# Side-chain swaps in a minibinder against a Corynebacterium oxidoreductase

The target is an oxidoreductase from *Corynebacterium epidermidicanis*, or possibly one domain of it.

Target sequence: MTGLIGLTNLGVMTEPEISLAEQTARAIAQVHRRPVSLRKWEVTSAEGVLRGAKLSALIDAVPAETAISVYSLLAPDLVESSARIFLRSPLQILAKMDVLAGGDGKPVTNVSALQQLAHIVVQRPENLAGIAHGVIAHYGCFGSRSGVIARGCARLAAVAVGNDPRGLTVPEVYLHRHSSEYAAAVAGFASDPKDFLDLQLRAFLAGAAEAEAIARLA

Starting binder sequence: MEELYELIEELYKLMKKVKDPDEAAEIIMDLIFEAENASEEEREELKKEIKASISLYKAIVEEQ

The predicted pose of the binder on its target:
């Protein structure tokens, strides 16, 4: 596990005078506390997943069907089991996402980055969503399918480690709106992973506002 | 069903080269359980997923 991922430099948020991480967690928790989120979370989750998939496809200019297929693992009837499998067998989930994206599970490049990611997943760090997203997107492990897989994996990781237990946030709104900043953060992931991890938090924070809008319409 | 068990066995052999054997055995037992409780259509989908996992694990083993 040497040299491909600058894991020793992964940043953490500063002390809690309402850090970005804490702001994000509070915003997501607020969405989960809404009455519709408590009683009919499947409706709001399903809408957020569909919106996220369409935006994910737009980010990479790929067919919406490709992203909708990958994001099906995040649907309310699958997300809990997918998250459990991700924590125990992350490579199995990544291979499945690649099939859903039109591949066959075989990585195009940087295979050791996926093995290194699998080792990190079992440690269940709080920032797993940003780590998984950055690794898969930066190292391009599945070629042209990597971006959709990376963004889907970020949402699944957030469910898995409890950042977004019901999968309600829609981070793709921020990533699409700020696509130049996002592309730059992906490109710089190996040398400045903290920048990417902060961007992922901003995406989740903005995505919580989108989830609030979905909840109001339900 | 015999093809599905053969694929699961092949995946197990590859997994043991990459991860802790006890963890691999737990994952494999879960796959066997899934296979035995699946419909015919679900079993065909599971074959595709397991073949993809085999491809990914082979790539990792080859890089070792």
């Amino acid at each position: 596990m040497t040299g491909l991922i600058g894991l020793t430099n992964l940043g953490v948020m500063t002390e809690p005078e309402i850090s970005l991480a804490e702001q994000t967690a509070r915003a997501i928790a607020q969405v989960h506390r809404r009455p519709v989120s408590l009683r009919k979370w499947e409706v709001t989750s399903a809408e957020g997943v569909l919106r996220g998939a369409k935006l994910s496809a737009l980010i990479d200019a790929v067919p919406a069907e490709t992203a909708i297929s990958v994001y099906s693992l995040l649907a309310p009837d699958l997300v809990e089991s997918s998250a459990r499998i991700f924590l125990r067998s992350p490579l199995q989930i990544l291979a499945k996402m690649d099939v859903l994206a039109g591949g066959d599970g075989k990585p195009v490049t940087n295979v050791s980055a996926l093995q290194q990611l699998a080792h990190i997943v079992v440690q269940r760090p709080e920032n797993l969503a940003g780590i998984a997203h950055g690794v898969i997107a930066h190292y391009g492990c599945f070629g042209s399918r990597s971006g959709v897989i990376a963004r889907g994996c970020a949402r699944l990781a957030a469910v898995a480690v409890g950042n977004d237990p019901r999968g309600l946030t829609v981070p793709e709104v921020y990533l699409h709106r700020h696509s130049s900043e996002y592309a730059a953060a992906v490109a710089g992931f190996a040398s400045d992973p903290k920048d990417f991890l902060d961007l992922q938090l901003r995406a989740f924070l903005a995505g919580a506002a989108e989830a609030e809008a979905i909840a109001r319409l339900a | 069903m015999e093809e599905l068990y053969e694929l699961i066995e092949e995946l197990y052999k590859l997994m043991k080269k990459v991860k802790d054997p006890d963890e691999a055995a737990e994952i494999i037992m879960d796959l066997i359980f899934e296979a035995e409780n699946a419909s015919e259509e679900e079993r065909e989908e599971l074959k595709k997923e397991i073949k993809a996992s085999i491809s990914l694990y082979k790539a990792i083993v080859e890089e070792q």

Every structure and outcome here is a computed prediction, and none has been measured in a laboratory.

## 1. Ala52 to His

With Ala52 swapped to His, the predicted complex seems far more loosely bound. The binder's Ala52, in its third helix, rests against the target's Ala95, whereas the mutant has no reliable docked position. An imidazole ring probably needs more room than this close approach allows. The starting sequence remains the working design.

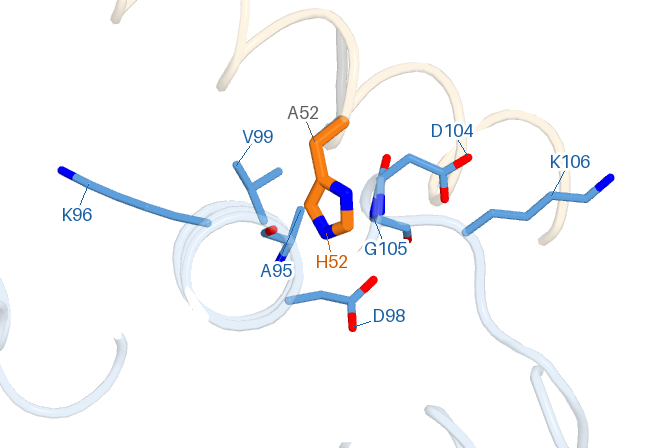
Ala52 to His is laid onto the earlier pose near target Ala95 and Val99, with the old side chain gray, the new one orange and target residues blue. These views use one predicted model apiece and draw its polar contacts as dashes; the text counts only contacts that most of the models share.

## 2. Leu31 to Glu and Tyr57 to Ala

The binder is changed by Leu31 to Glu and Tyr57 to Ala, and binding is predicted to be severely impaired. Leu31, in the second helix, only grazes the target's Gln92, while Tyr57, in the third, lies against its Leu91. The mutant cannot be placed with confidence. Either the new charge or the missing aromatic ring could be responsible, and both swaps are dropped.

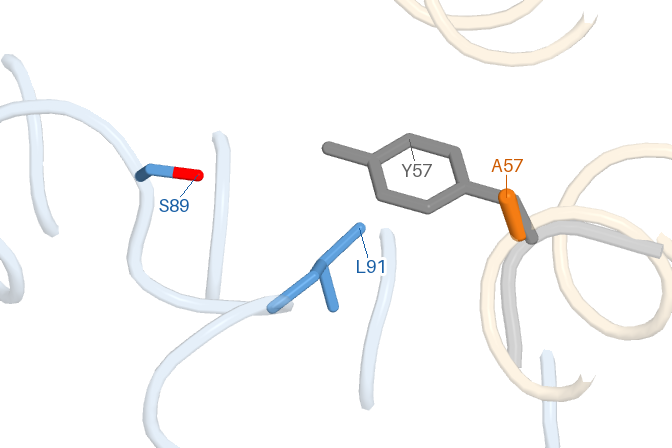
Tyr57 to Ala is overlaid on the earlier pose beside target Ser89 and Leu91.

## 3. Glu26 to Gln and Ala59 to Met

The mutant combining Glu26 to Gln with Ala59 to Met is predicted to have much lower affinity. The binder's Glu26, in the second helix, forms a salt bridge with target Arg88, which neutral glutamine cannot do. Ala59, in the third, nestles against target Pro107 and Val111, where methionine may be too long. No dependable pose emerges, and neither swap is kept.

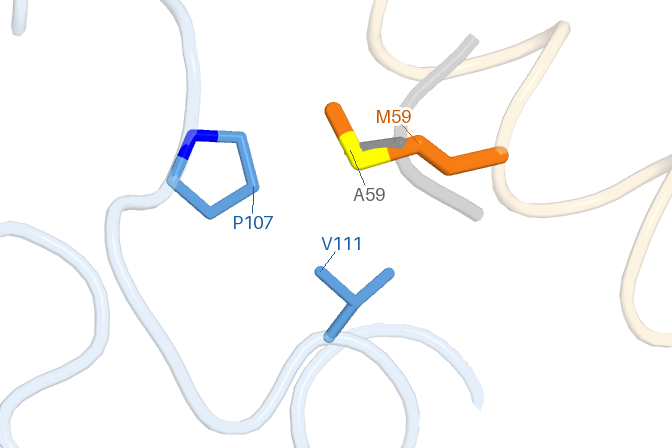
Ala59 to Met is shown with target Pro107 and Val111.

## 4. Tyr57 to Pro

Tyr57 to Pro seems to diminish predicted affinity sharply. The ring that covers target Leu91 is gone, and the binder's placement becomes uncertain. Proline also lacks the amide hydrogen that a helix needs, so it may distort the third helix as well. The working design keeps tyrosine.

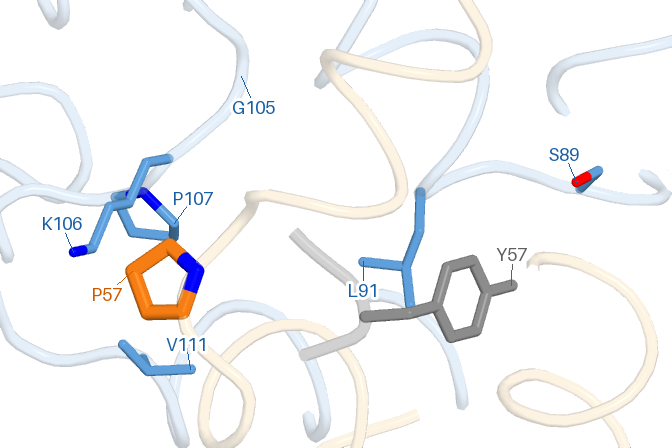
Tyr57 to Pro is set on the earlier pose near target Ser89 and Leu91.

## 5. Glu26 to Asp and Glu63 to Ile

With Glu26 to Asp and Glu63 to Ile, the modelled complex appears much less tightly bound. Aspartate keeps the charge that pairs with target Arg88 but has a shorter reach. Near the binder's C-terminus, isoleucine replaces a flexible glutamate lying against target Val111. With no trustworthy pose, the contacts cannot show which swap matters, and both are discarded.

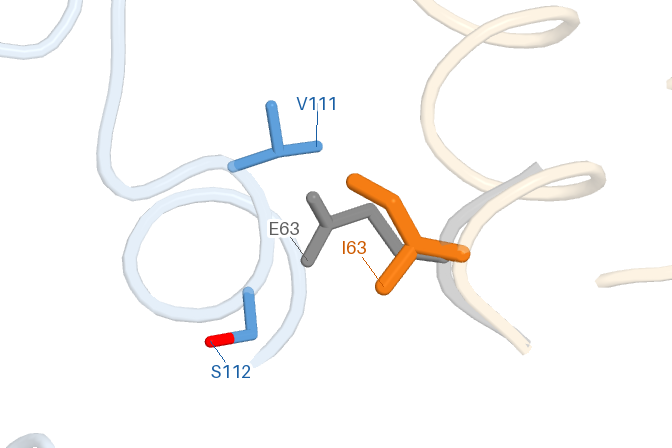
Glu63 to Ile is overlaid on the earlier pose beside target Val111 and Ser112.

## 6. Asp30 to Gln and Ala59 to Gly

Changing Asp30 to Gln and Ala59 to Gly brings a large predicted loss of binding, and the mutant finds no convincing position. Glutamine removes the charge with which the binder's Asp30 bridges to target Arg88. Glycine removes the methyl group touching target Pro107 and Val111 and tends to loosen helices. Either could contribute, and the working design is unchanged.

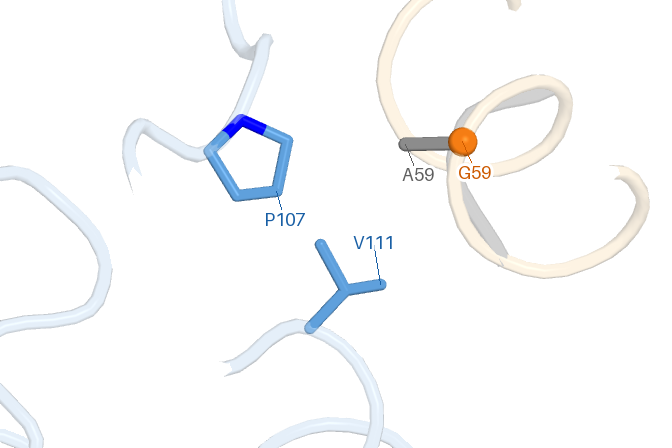
Ala59 to Gly is placed on the earlier pose with target Pro107 and Val111.

## 7. Leu56 to Tyr and Glu63 to Asp

The mutant with Leu56 to Tyr and Glu63 to Asp is modelled as strongly affinity-lowering. The binder's Leu56 fits among target Leu91, Ala95 and Pro107, a nonpolar patch that may not accept a larger ring bearing a hydroxyl. Asp63 also offers less chain to lay against target Val111. Docking becomes unreliable and the effects cannot be separated, so the pair is set aside.

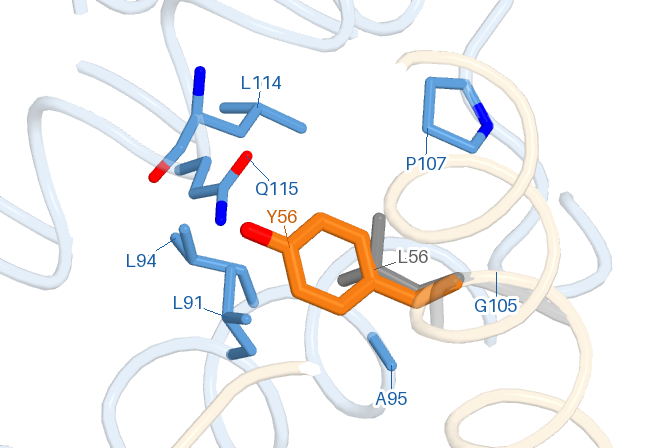
Leu56 to Tyr is laid onto the earlier pose among target Leu91, Leu94, Ala95 and Pro107.

## 8. Ile60 to Val

Ile60 to Val seems to leave predicted affinity intact. In the third helix, isoleucine touches target Leu91, Val111 and Gln115, and the shorter valine lets go of Val111. Meanwhile the binder's Leu56 gains contact with target Leu94, and its Glu63 with target Ser112, which may compensate. The working design retains isoleucine.

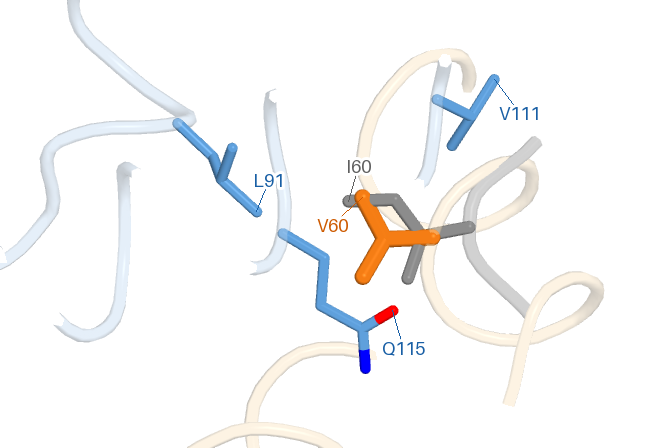
Ile60 to Val is shown with target Leu91, Val111 and Gln115.

## 9. Ser53 to Val and Ala59 to Val

With Ser53 and Ala59 both swapped to Val, the complex is expected to be far more loosely bound. The binder's Ser53 just brushes target Gln92 and Ala95, while Ala59 sits against target Pro107 and Val111. Valine branches close to the backbone and could crowd either site. The mutant has no settled pose and is dropped.

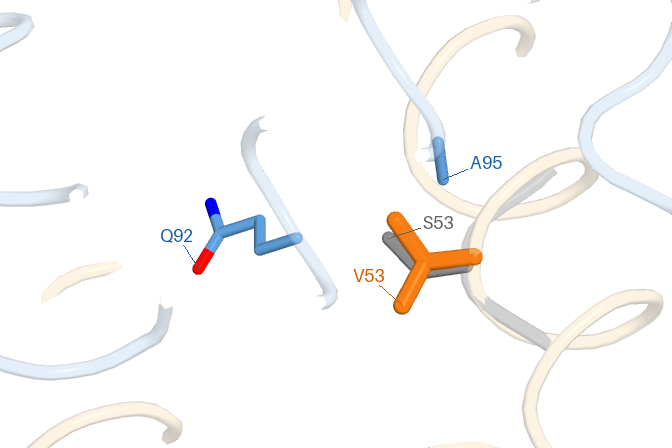
Ser53 to Val is overlaid on the earlier pose near target Gln92 and Ala95.

## 10. Ile27 to Leu and Ala52 to Phe

The binder receives Ile27 to Leu and Ala52 to Phe, and severe impairment of binding is predicted. Ile27, in the second helix, leans on target Ser89, and Ala52 on target Ala95, but the mutant cannot be docked reliably. Given the result with His52, the new ring is a plausible cause, although Leu27 is untested alone. Neither swap carries forward.

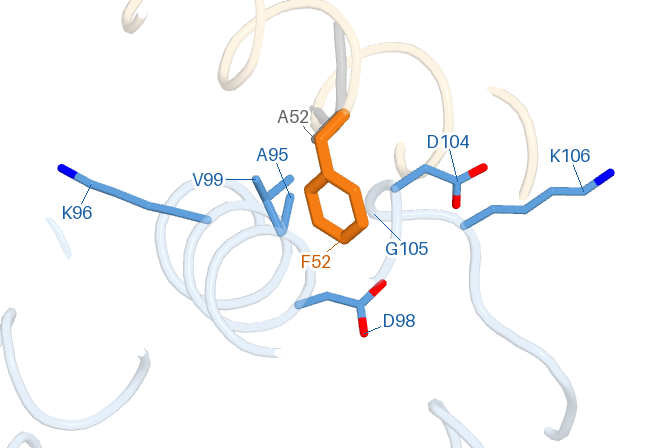
Ala52 to Phe is set on the earlier pose near target Ala95, Val99 and Asp104.

## 11. Ile27 to Ser

The Ile27 to Ser mutant is predicted to be affinity-enhancing. Isoleucine presses on target Ser89, whereas serine only skims target Arg88, Ser89 and Gln92. No new bond explains the gain, but a small polar side chain may suit these polar neighbors better than a bulky hydrocarbon. Ser27 enters the working design.

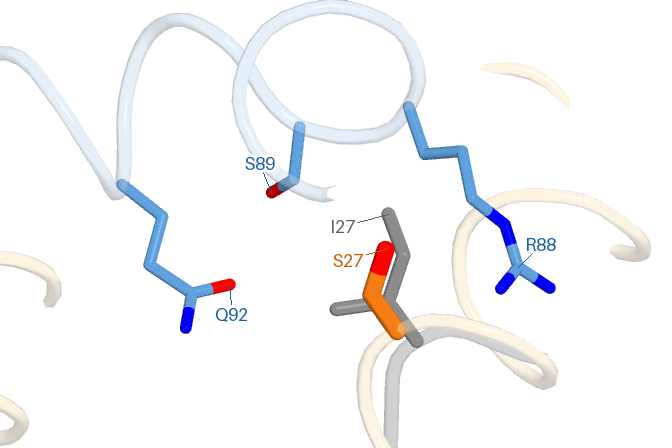
Ile27 to Ser is shown with target Arg88, Ser89 and Gln92.

## 12. Ile60 to Val

Made alongside Ser27, Ile60 to Val seems to preserve the computed affinity. This time valine keeps target Val111 and Gln115 and gives up Leu91. The site apparently tolerates a slightly smaller nonpolar side chain, but the swap is not adopted here.

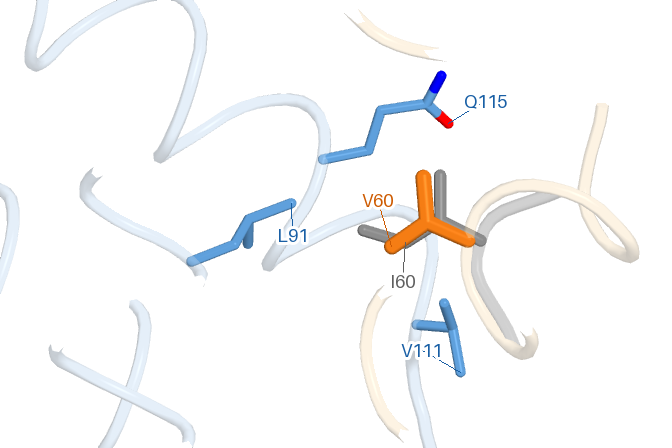
Ile60 to Val is drawn beside target Leu91, Val111 and Gln115.

## 13. Ser53 to Met

With Ser53 swapped to Met, the predicted complex seems more loosely bound. Serine's faint contact with target Gln92 and Ala95 becomes firmer packing on Gln92. However, the binder's loop residue Lys19 loses its hydrogen bond to the backbone of target Arg88. The added bulk may shift the binder enough to cost more than it gains. Ser53 stays.

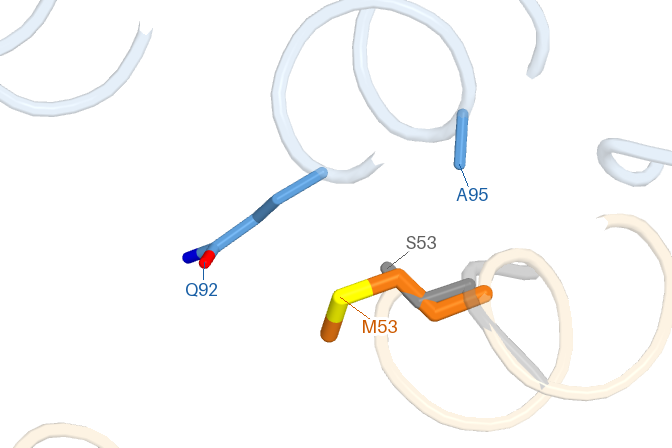
Ser53 to Met is shown with target Gln92 and Ala95.

## 14. Ser55 to Asn and Ile60 to Val

The binder is changed by Ser55 to Asn and Ile60 to Val, and the prediction is enhanced binding. Asn55, in the third helix, keeps serine's contact with target Lys106 and adds a hydrogen bond to the backbone of Asp104 in the same target loop. Val60 again touches target Val111 and Gln115 but releases Leu91. Since Val60 alone makes little difference on this background, the longer reach of the asparagine amide is the likely source of the gain. Both swaps join the working design.

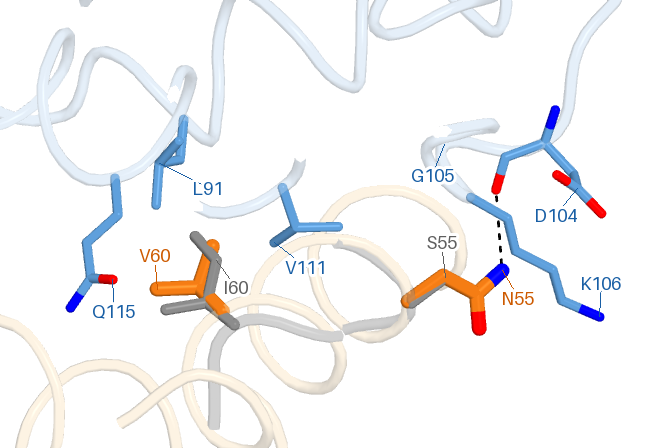
Ser55 to Asn and Ile60 to Val are shown with target Leu91, Asp104, Lys106, Val111 and Gln115.

## 15. Ala52 to Gly

The Ala52 to Gly mutant is modelled as affinity-preserving. Alanine's packing against target Ala95 gives way to glancing contacts with target Ala95, Val99, Asp104 and Gly105. Together with the His and Phe mutants, this suggests that smallness matters more here than the methyl group itself. The working design keeps alanine.

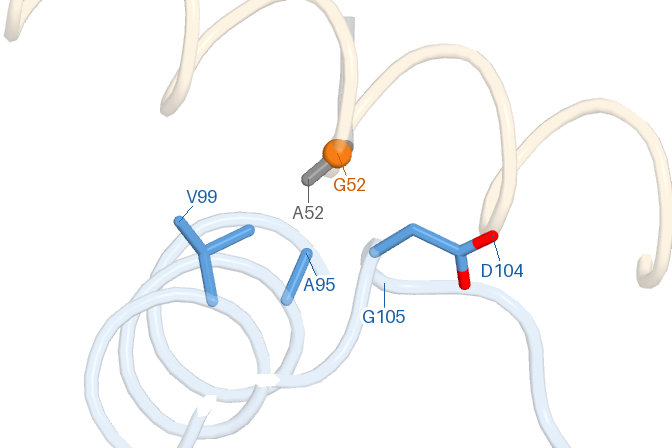
Ala52 to Gly is shown with target Ala95, Val99, Asp104 and Gly105.

## 16. Glu49 to Asp and Ile50 to Leu

Glu49 to Asp with Ile50 to Leu seems to leave predicted affinity about where it is. In the third helix, Asp49 retains glutamate's packing and salt bridge with target Lys96, so either acid appears able to reach. Neither side chain at binder position 50 touches the target consistently. The binder's Leu56 picks up target Leu94 without evident benefit, and the swaps are not kept.

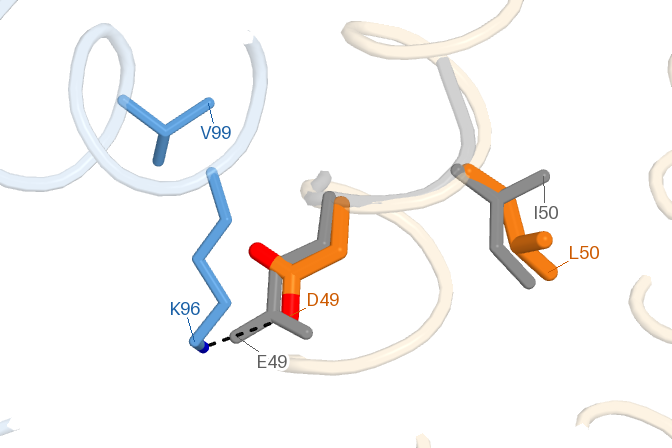
Glu49 to Asp and Ile50 to Leu are shown with target Lys96 and Val99.

## 17. Ala59 to Ile

With Ala59 swapped to Ile, the modelled complex seems much more loosely bound. Isoleucine keeps target Pro107 and Val111 and also reaches Lys106, so the contacts alone do not explain the loss. Its bulk may strain a close fit. Alanine stays, as every mutant altering this position fares far worse, though only this one changes it alone.

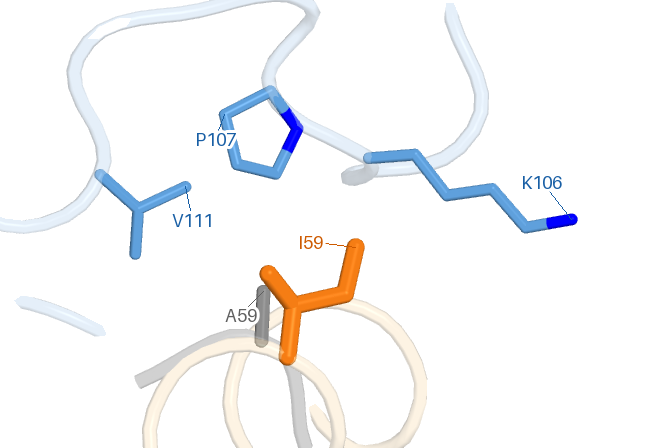
Ala59 to Ile is shown with target Lys106, Pro107 and Val111.

## What the target wants from a binder

The best design overall is mutant 14, which carries Ser27, Asn55 and Val60. It has a confidently modelled interface and is predicted to bind better than the starting design.

Final binder sequence: MEELYELIEELYKLMKKVKDPDEAAESIMDLIFEAENASEEEREELKKEIKASINLYKAVVEEQ

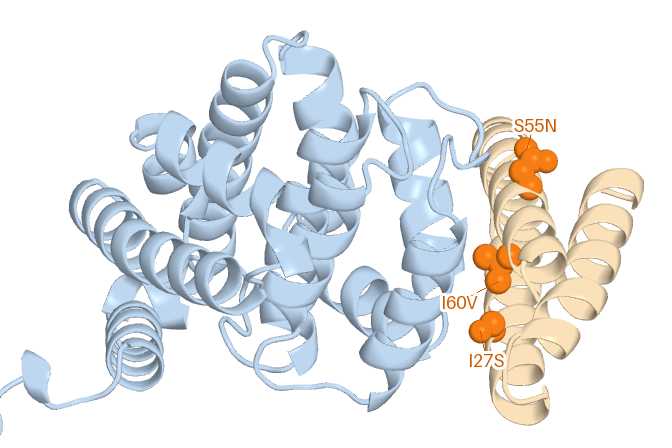
The final complex has the target in pale blue, the binder in pale orange and the side chains that differ from the start as orange spheres.

The predictions favor a close nonpolar fit along the binder's third helix. Leu56 lies among target Leu91, Ala95 and Pro107, and Tyr57 covers target Leu91 while hydrogen bonding to Ser89. Binder position 60 accepts Ile or Val against target Val111 and Gln115, with Glu63 also resting on Val111. Small residues are favored at the close approaches: Ala or Gly at binder position 52, Ser at 53 and Ala at 59.

Around this core, the predictions favor polar partners. The binder's Asn55 bonds to the backbone of target Asp104, its Lys19 bonds to the Arg88 backbone and to Ser89, and serine is preferred over isoleucine at its position 27. Acids meet the target's positive charges: Glu26 pairs with Arg88, Asp30 now pairs with Arg84, and Glu or Asp at 49 pairs with Lys96.

The predictions argue against bulk at binder positions 52, 53 and 59, and against proline at 57. Changes to Glu26, Asp30, Leu56 and Glu63 also call for caution, although the evidence there comes only from paired swaps.